A helical minibinder against a bacterial FeS-binding protein

The starting design is an 85-residue minibinder that rests its first and fourth helices against a bacterial FeS-binding protein. All structures and effects described here are computational predictions, evaluated at the interface rather than measured.

Target: MPMLRRVKLIYPAHLVDRPILYEMIKRFDIVTNIRAANITAEAGWLVVELSGESAQLEAALAWVMEQGVQVEWLTSPA

Starting design: SEEEDFIEYLKKEIKRQMKKTKNPKTKAILKAALKILENKSPSEEDVEYLKKLLKKFSKDGDPDSEVFAILFQVINFLLFILKKQ

The predicted pose of the binder on its target:
């Protein structure tokens, strides 16, 4: 059963230029929708909605955190 | 290839926004990004052009939009492609 997660991916400075979204999508069977982003000299963040099987979503977010990206789970409007 | 798949993903996101927006300036920026993604050999000049457009877009009054976020991802990916060369 597909699940939906809205998350904020917070990149440390050394990862801001790394294409984390691309790497995540190629490794895991998930669908993404881009919602917002911002970038500063020291950090960047991306808000994305992820959907897919729960095992794939959990694996994708675990992998992202292993890269050094901070994940904030956001409440989706119900 | 995986890179071509991601280019198609970004193009799909751009096209979705082009259908949503009624702002001709926003449509023009999205169209420019789409044309650059269709180019098999994007250049550093293409990326710098997009960066200028994004900076102007954010100052002209549509901050935190999905358009800004999508354009940022296009620039980020194109920089990744150029660094591989």

On the target's helical side, binder residues F6, F77 and F80 gather around Y22, and E2 pairs with K26. Along the target's strands, binder residues Y9, I70 and Q73 meet I34, while F68 and F72 cover A37 and I39. Each variant is compared with the parent sequence, the best design up to that point. Changed residues always belong to the binder, and their contact partners to the target.

The first variant is E2Q/E66Q/Q73A. E2 and E66 form salt bridges with K26 and R35, and Q73 lies against L21, I34 and L46. Carrying these changes, the binder is predicted to be impaired in binding relative to the parent sequence. It has no reliable placement, perhaps because charge pairing and packing are removed together.

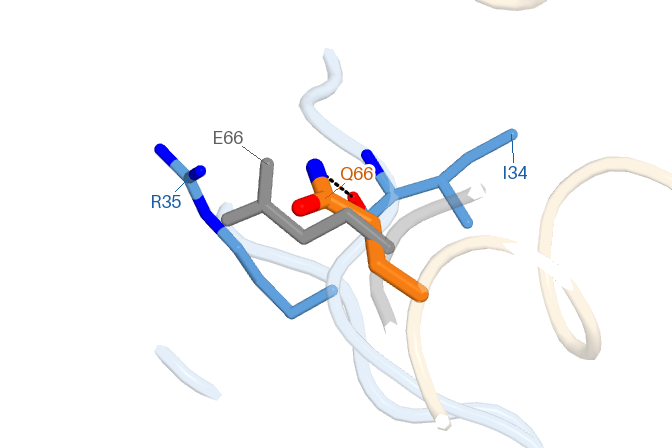
E66Q near target I34 and R35, with the old side chain gray, the new one orange and target residues blue. Dashes in these pictures mark polar contacts in a single prediction; some don't hold up in repeat predictions, and the text doesn't count them.

E2D/D64M/A69D alters the partner of K26, a loop residue without steady target contact, and an alanine set against A36 and A37. According to the structural model, it greatly decreases binding. The docking is uncertain, but a carboxylate pressed against small nonpolar residues could be costly.

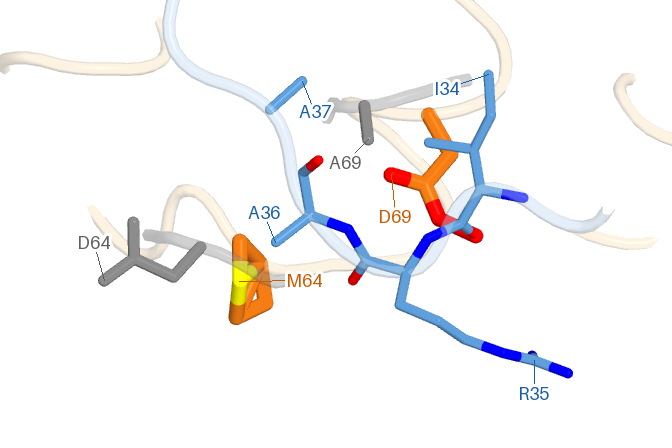
A69D and D64M beside target I34, R35, A36 and A37.

In K56E/I70V, K56 has no regular partner and I70 touches I34. Binding with these changes is predicted to hold. E56 stays clear of the target and V70 still reaches I34, so the lost methyl group seems dispensable. The parent sequence stays.

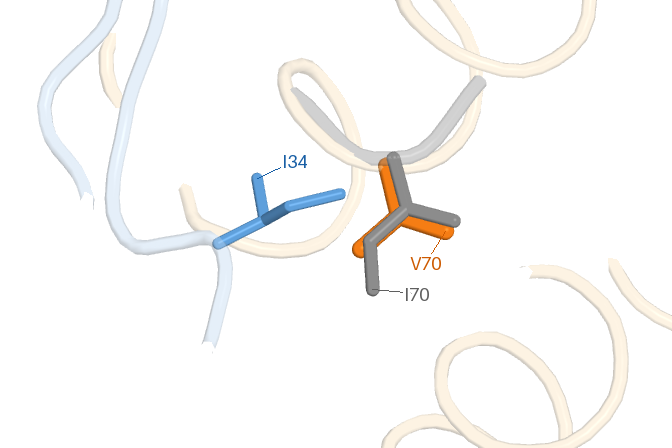
I70V beside target I34.

E13Y/N76R replaces residues that hydrogen-bond to the backbone of I34 and V16, respectively; N76 also touches P19. The binder bearing this pair is expected to stick to the target less well than the parent sequence. No dependable arrangement emerges, and the larger side chains may be unable to reproduce those backbone bonds.

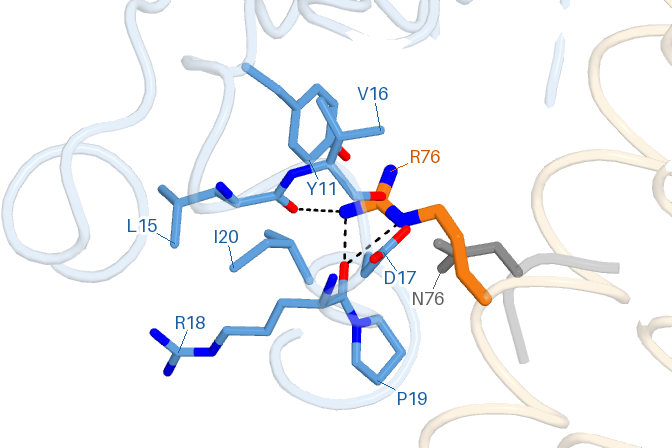
N76R among target V16, D17, R18, P19 and I20.

E2M/S41N/F80G changes the partner of K26, a loop serine off the interface, and the ring covering P19 and Y22. With these changes, modelled binding is severely impaired. The binder's position is unresolved. Glycine removes the ring and tends to destabilize helices, making F80G a plausible cause.

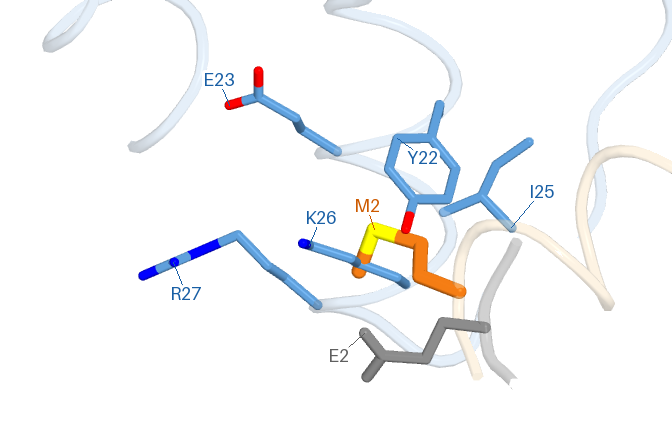
E2M laid onto the parent pose, near target Y22, I25 and K26.

E2M/S58A/N76D again replaces the partner of K26, along with the noncontacting S58 and the asparagine bonded to the V16 backbone. According to the model, it increases binding, and it becomes the parent sequence. The binder shifts, and D76 touches P19 and L21 while hydrogen-bonding to the backbone of I20, L21 and Y22. These residues begin a target helix, where free amide groups and a partial positive charge suit a carboxylate. Such helix capping probably drives the gain, though it is not isolated. M2 only grazes Y22, and A58 has no partner. Binder E3 now pairs with K26, K51 pairs with D17, and Y9 loses its hydrogen bond to T32.

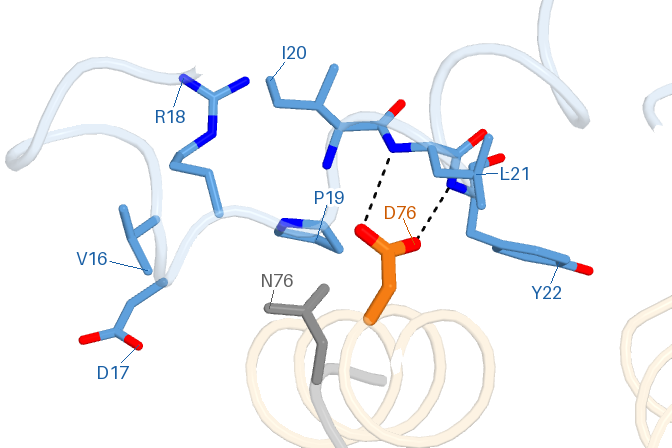
N76D beside target V16 and P19 through Y22.

In F6Y/S65A, F6 lies against Y22 and I25, and S65 against A36. Binding is predicted to improve greatly, and both changes are carried forward. The new residues keep the same partners, and binder A69 gains contact with A36. Alanine may steady the fourth helix, but the contacts do not explain so large an effect.

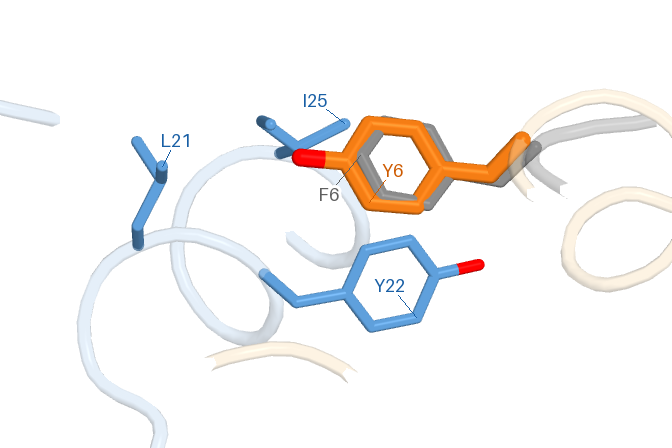
F6Y beside target L21, Y22 and I25.

E3D/K55Y/I75Y comes next. E3 hydrogen-bonds to Y22 and pairs with K26, K55 just brushes A41, and I75 has no steady partner. This binder is expected to stick better than the parent sequence, and replaces it. D3 preserves the glutamate's interactions, Y55 spreads over I39, T40 and A41, and Y75 hydrogen-bonds to D17. Binder M2 gains a hydrogen bond to Y22 and L79 reaches R18, while contacts with A36 fade. The tyrosines probably help by extending the interface.

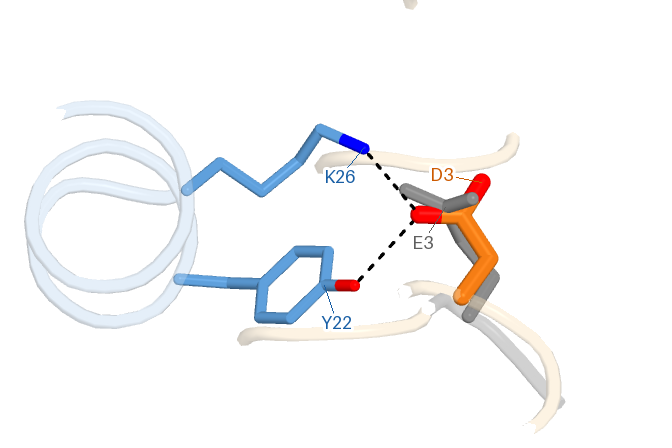
E3D beside target Y22 and K26.

Y6F/F72Y/F80H exchanges aromatic rings. Y6 meets Y22 and I25, F72 meets A37, I39 and L46, and F80 spans P19, Y22, E23 and K26. Carrying these changes, the binder is predicted to be strongly impaired. F6 loses I25 and Y72 loses A37, although H80 hydrogen-bonds to E23. Added polarity may suit these packing sites poorly, and Y6F also undoes part of an earlier favorable pair.

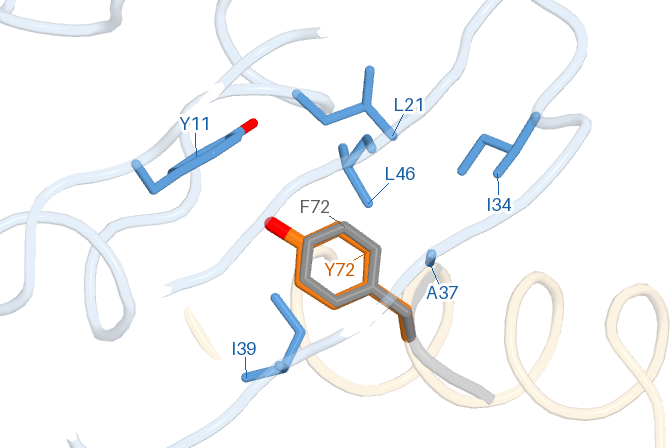
F72Y among target L21, I34, A37, I39 and L46.

In A69F/F77Y/L79G, A69 touches I34, F77 touches Y22, and L79 lies along D17, R18 and P19. The model indicates a sharp decrease in binding and offers no trustworthy placement. A ring may not fit in the alanine's space, while glycine strips away the leucine's packing.

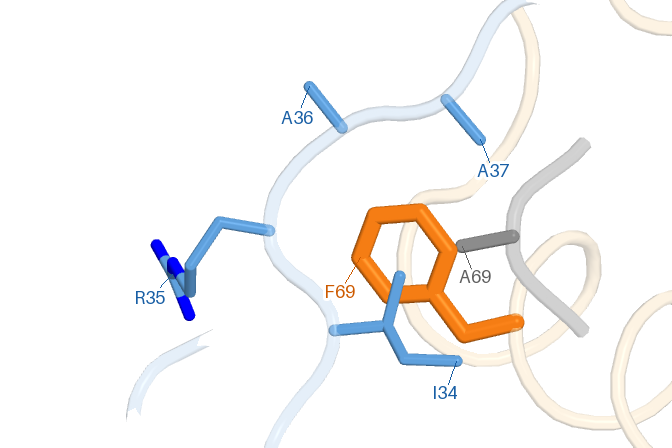
A69F beside target I34, R35, A36 and A37.

D76L/F77I/L79M replaces the helix-capping aspartate, a ring on Y22, and the leucine along the D17 to P19 loop. Predicted binding worsens greatly. L76 touches D17 and P19, but its side chain cannot accept hydrogen bonds. I77 keeps Y22, M79 loses steady contact, and the binder shifts, separating its D3 from K26. Loss of the cap is a likely cause.

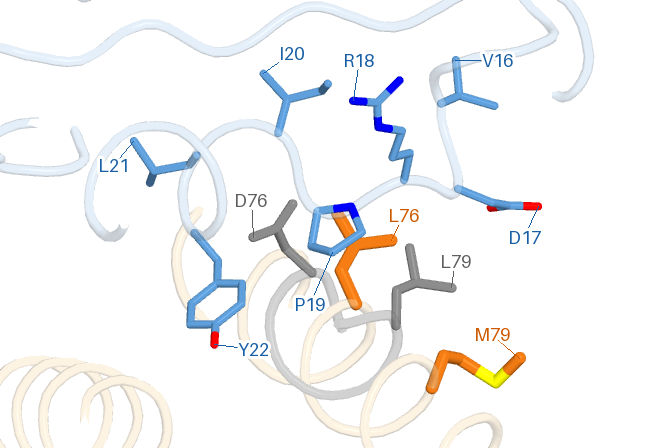
D76L and L79M beside target V16 through Y22.

L54M/A65E concerns marginal contacts, L54 with I39 and A65 with R35 and A36. This binder is expected to stick about as well as the parent sequence, which is retained. M54 has no steady partner, while E65 touches A36 and W45 and forms a backbone-to-backbone hydrogen bond with A37. Binder F72 loses A37, so gains and losses may cancel.

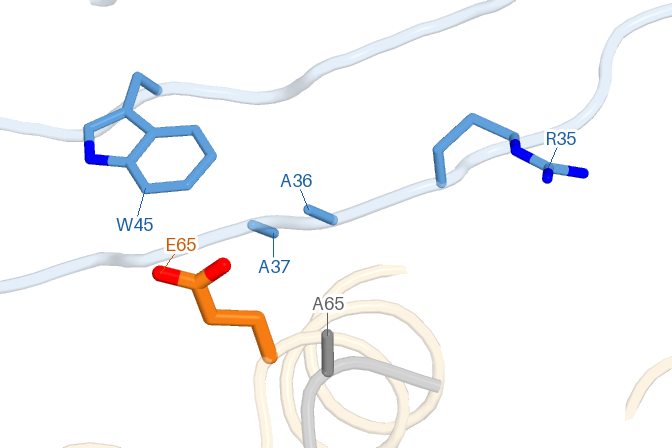
A65E beside target R35, A36, A37 and W45.

Y6S/Y55H/L79E alters the ring on Y22 and I25, the ring on I39 through A41, and the leucine along D17 through P19. With these changes, computed binding is heavily impaired. The docking is unresolved. Separate patches probably lose nonpolar cover at once, and E79 could repel D17.

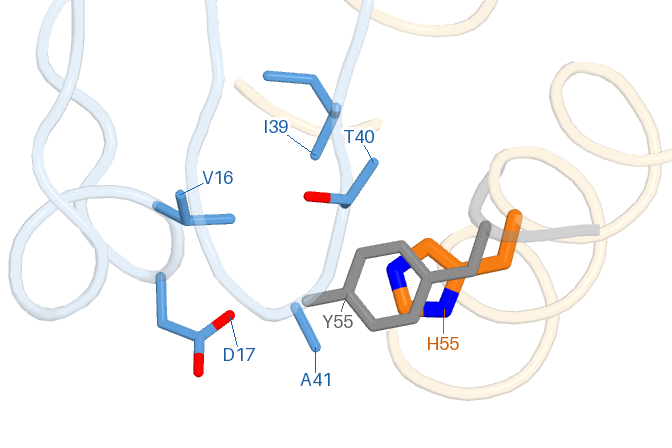
Y55H laid onto the parent pose, near target D17, I39, T40 and A41.

In M2V/Y55V/Y75L, M2 touches K26 and bonds to Y22 through its backbone, Y55 covers I39 through A41, and Y75 bonds to D17. According to the model, binding decreases steeply. V2 merely skims Y22, V55 keeps only T40, and L75 scarcely reaches I39. Hydrophobicity alone apparently cannot replace the reach and hydrogen bonding of the tyrosines.

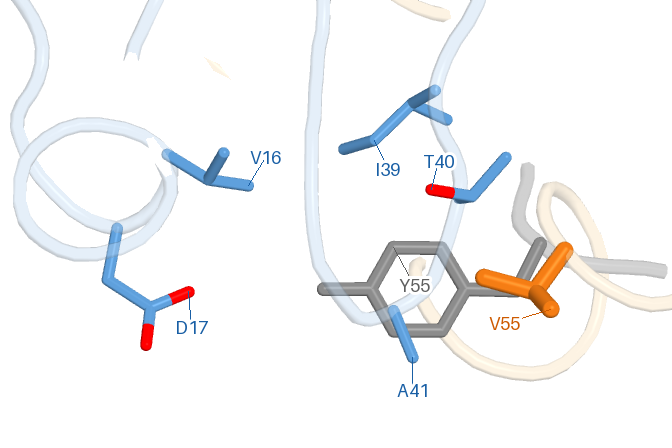
Y55V near target D17, I39, T40 and A41.

Y9K/K56G changes a tyrosine that now only grazes T32 and a lysine without a partner. Binding is predicted to hold, and the parent sequence stands. K9 hydrogen-bonds to the T32 backbone and G56 makes no steady contact, while small gains and losses appear elsewhere. Both positions seem peripheral.

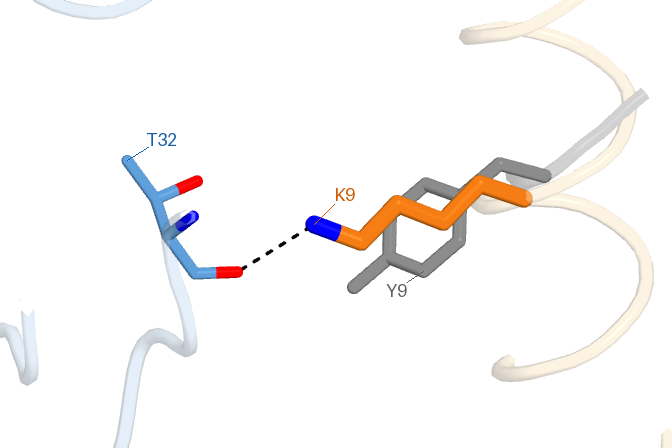
Y9K beside target T32.

D3W/Q73V/L79K replaces the aspartate engaging Y22 and K26, the glutamine against I34, and the leucine beside R18. This binder is expected to stick far worse than the parent sequence. Its placement is uncertain, but tryptophan cannot keep the salt bridge, and lysine could bring a like charge near R18.

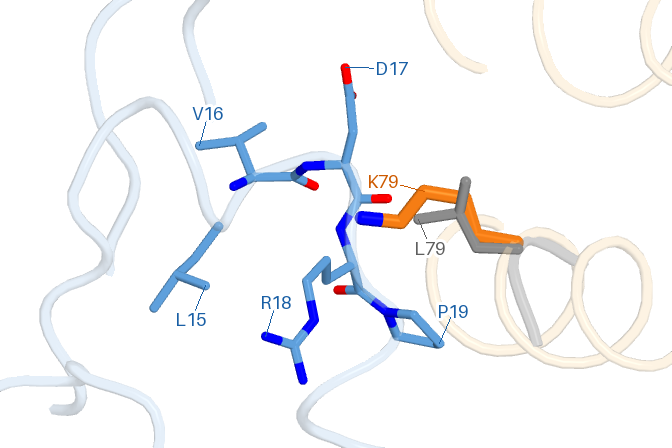
L79K laid onto the parent pose, near target D17, R18 and P19.

In K51N/Y55N/Y75W, K51 and Y75 both engage D17, and Y55 covers I39 through A41. Carrying these changes, the binder is predicted to be greatly impaired. N51 loses the salt bridge, N55 retains only faint contact, and W75 lies against D17 and I39 without the hydrogen bond. Leaving D17 without these polar partners probably compounds the loss of the ring at 55.

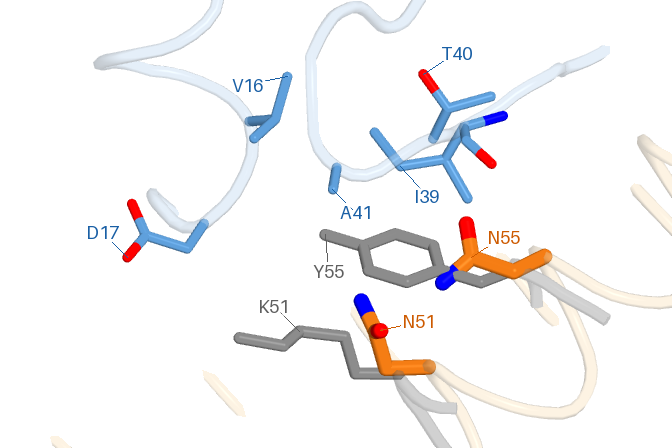
Y55N and K51N near target D17, I39, T40 and A41.

F68Y/F72N/D76E alters the rings over A37 and I39 together with the capping aspartate. The model predicts a large decrease in binding, with no reliable docking. Asparagine offers little nonpolar surface, and glutamate, despite keeping the charge, may be too long for the cap.

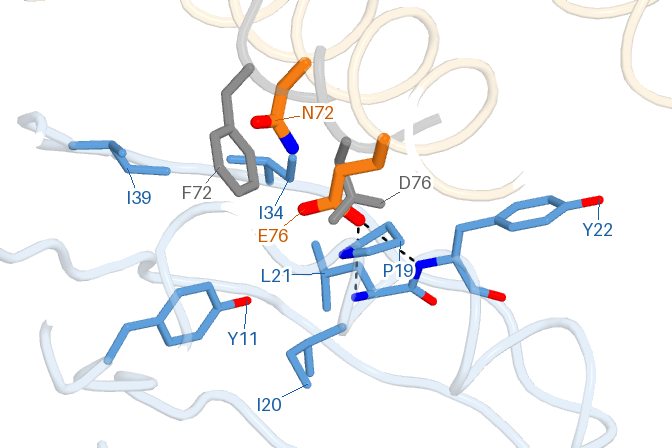
D76E and F72N near target P19 through Y22, I34 and I39.

M2Y/D76L replaces the methionine beside Y22 and K26 and the aspartate bonded to the backbone of I20 through Y22. Modelled binding worsens greatly. Y2 lies against Y22 and K26, while L76 again touches D17 and P19 without capping the helix. The binder shifts and its D3 loses K26, as in the other D76L variant, which points to the missing aspartate as the shared cause.

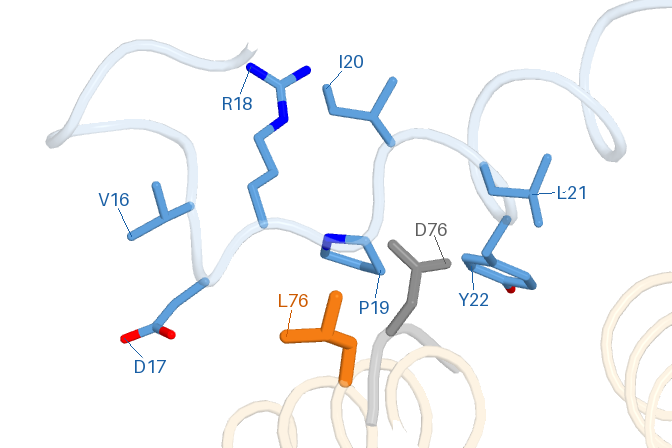
D76L beside target V16 through Y22.

The best design overall is therefore the parent sequence established by E3D/K55Y/I75Y. It differs from the start by E2M/E3D/F6Y/K55Y/S58A/S65A/I75Y/N76D, has a confidently modelled interface, and is predicted to bind far better.

Final design: SMDEDYIEYLKKEIKRQMKKTKNPKTKAILKAALKILENKSPSEEDVEYLKKLLYKFAKDGDPDAEVFAILFQVYDFLLFILKKQ

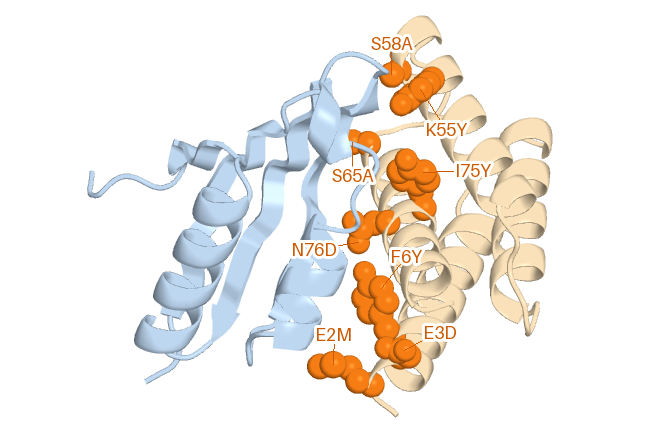
The whole final complex, with the target pale blue, the binder pale orange and side chains that differ from the start shown as orange spheres.

The predictions favor a short carboxylate at binder position 76, capping the target helix that begins at I20. Around it, they favor aromatic rings at 6, 77 and 80 against target Y22, an acid at 3 paired with K26, and leucine at 79 along the D17 to P19 loop. On the strand side, the preferred arrangement has phenylalanines at 68 and 72 over target A37 and I39, tyrosine at 55 across I39 through A41, and a small residue at 69. Target D17 is served by the charge of binder K51 and the hydrogen bond of Y75.

Binder positions 9, 54, 56, 65 and 70 appear to tolerate the changes tried. Because changes came in groups, individual preferences remain inferences, but the predictions argue against lengthening or removing the carboxylate at 76, shrinking the contacting rings, putting bulk or charge at 69, and placing glycine or a charged side chain at 79.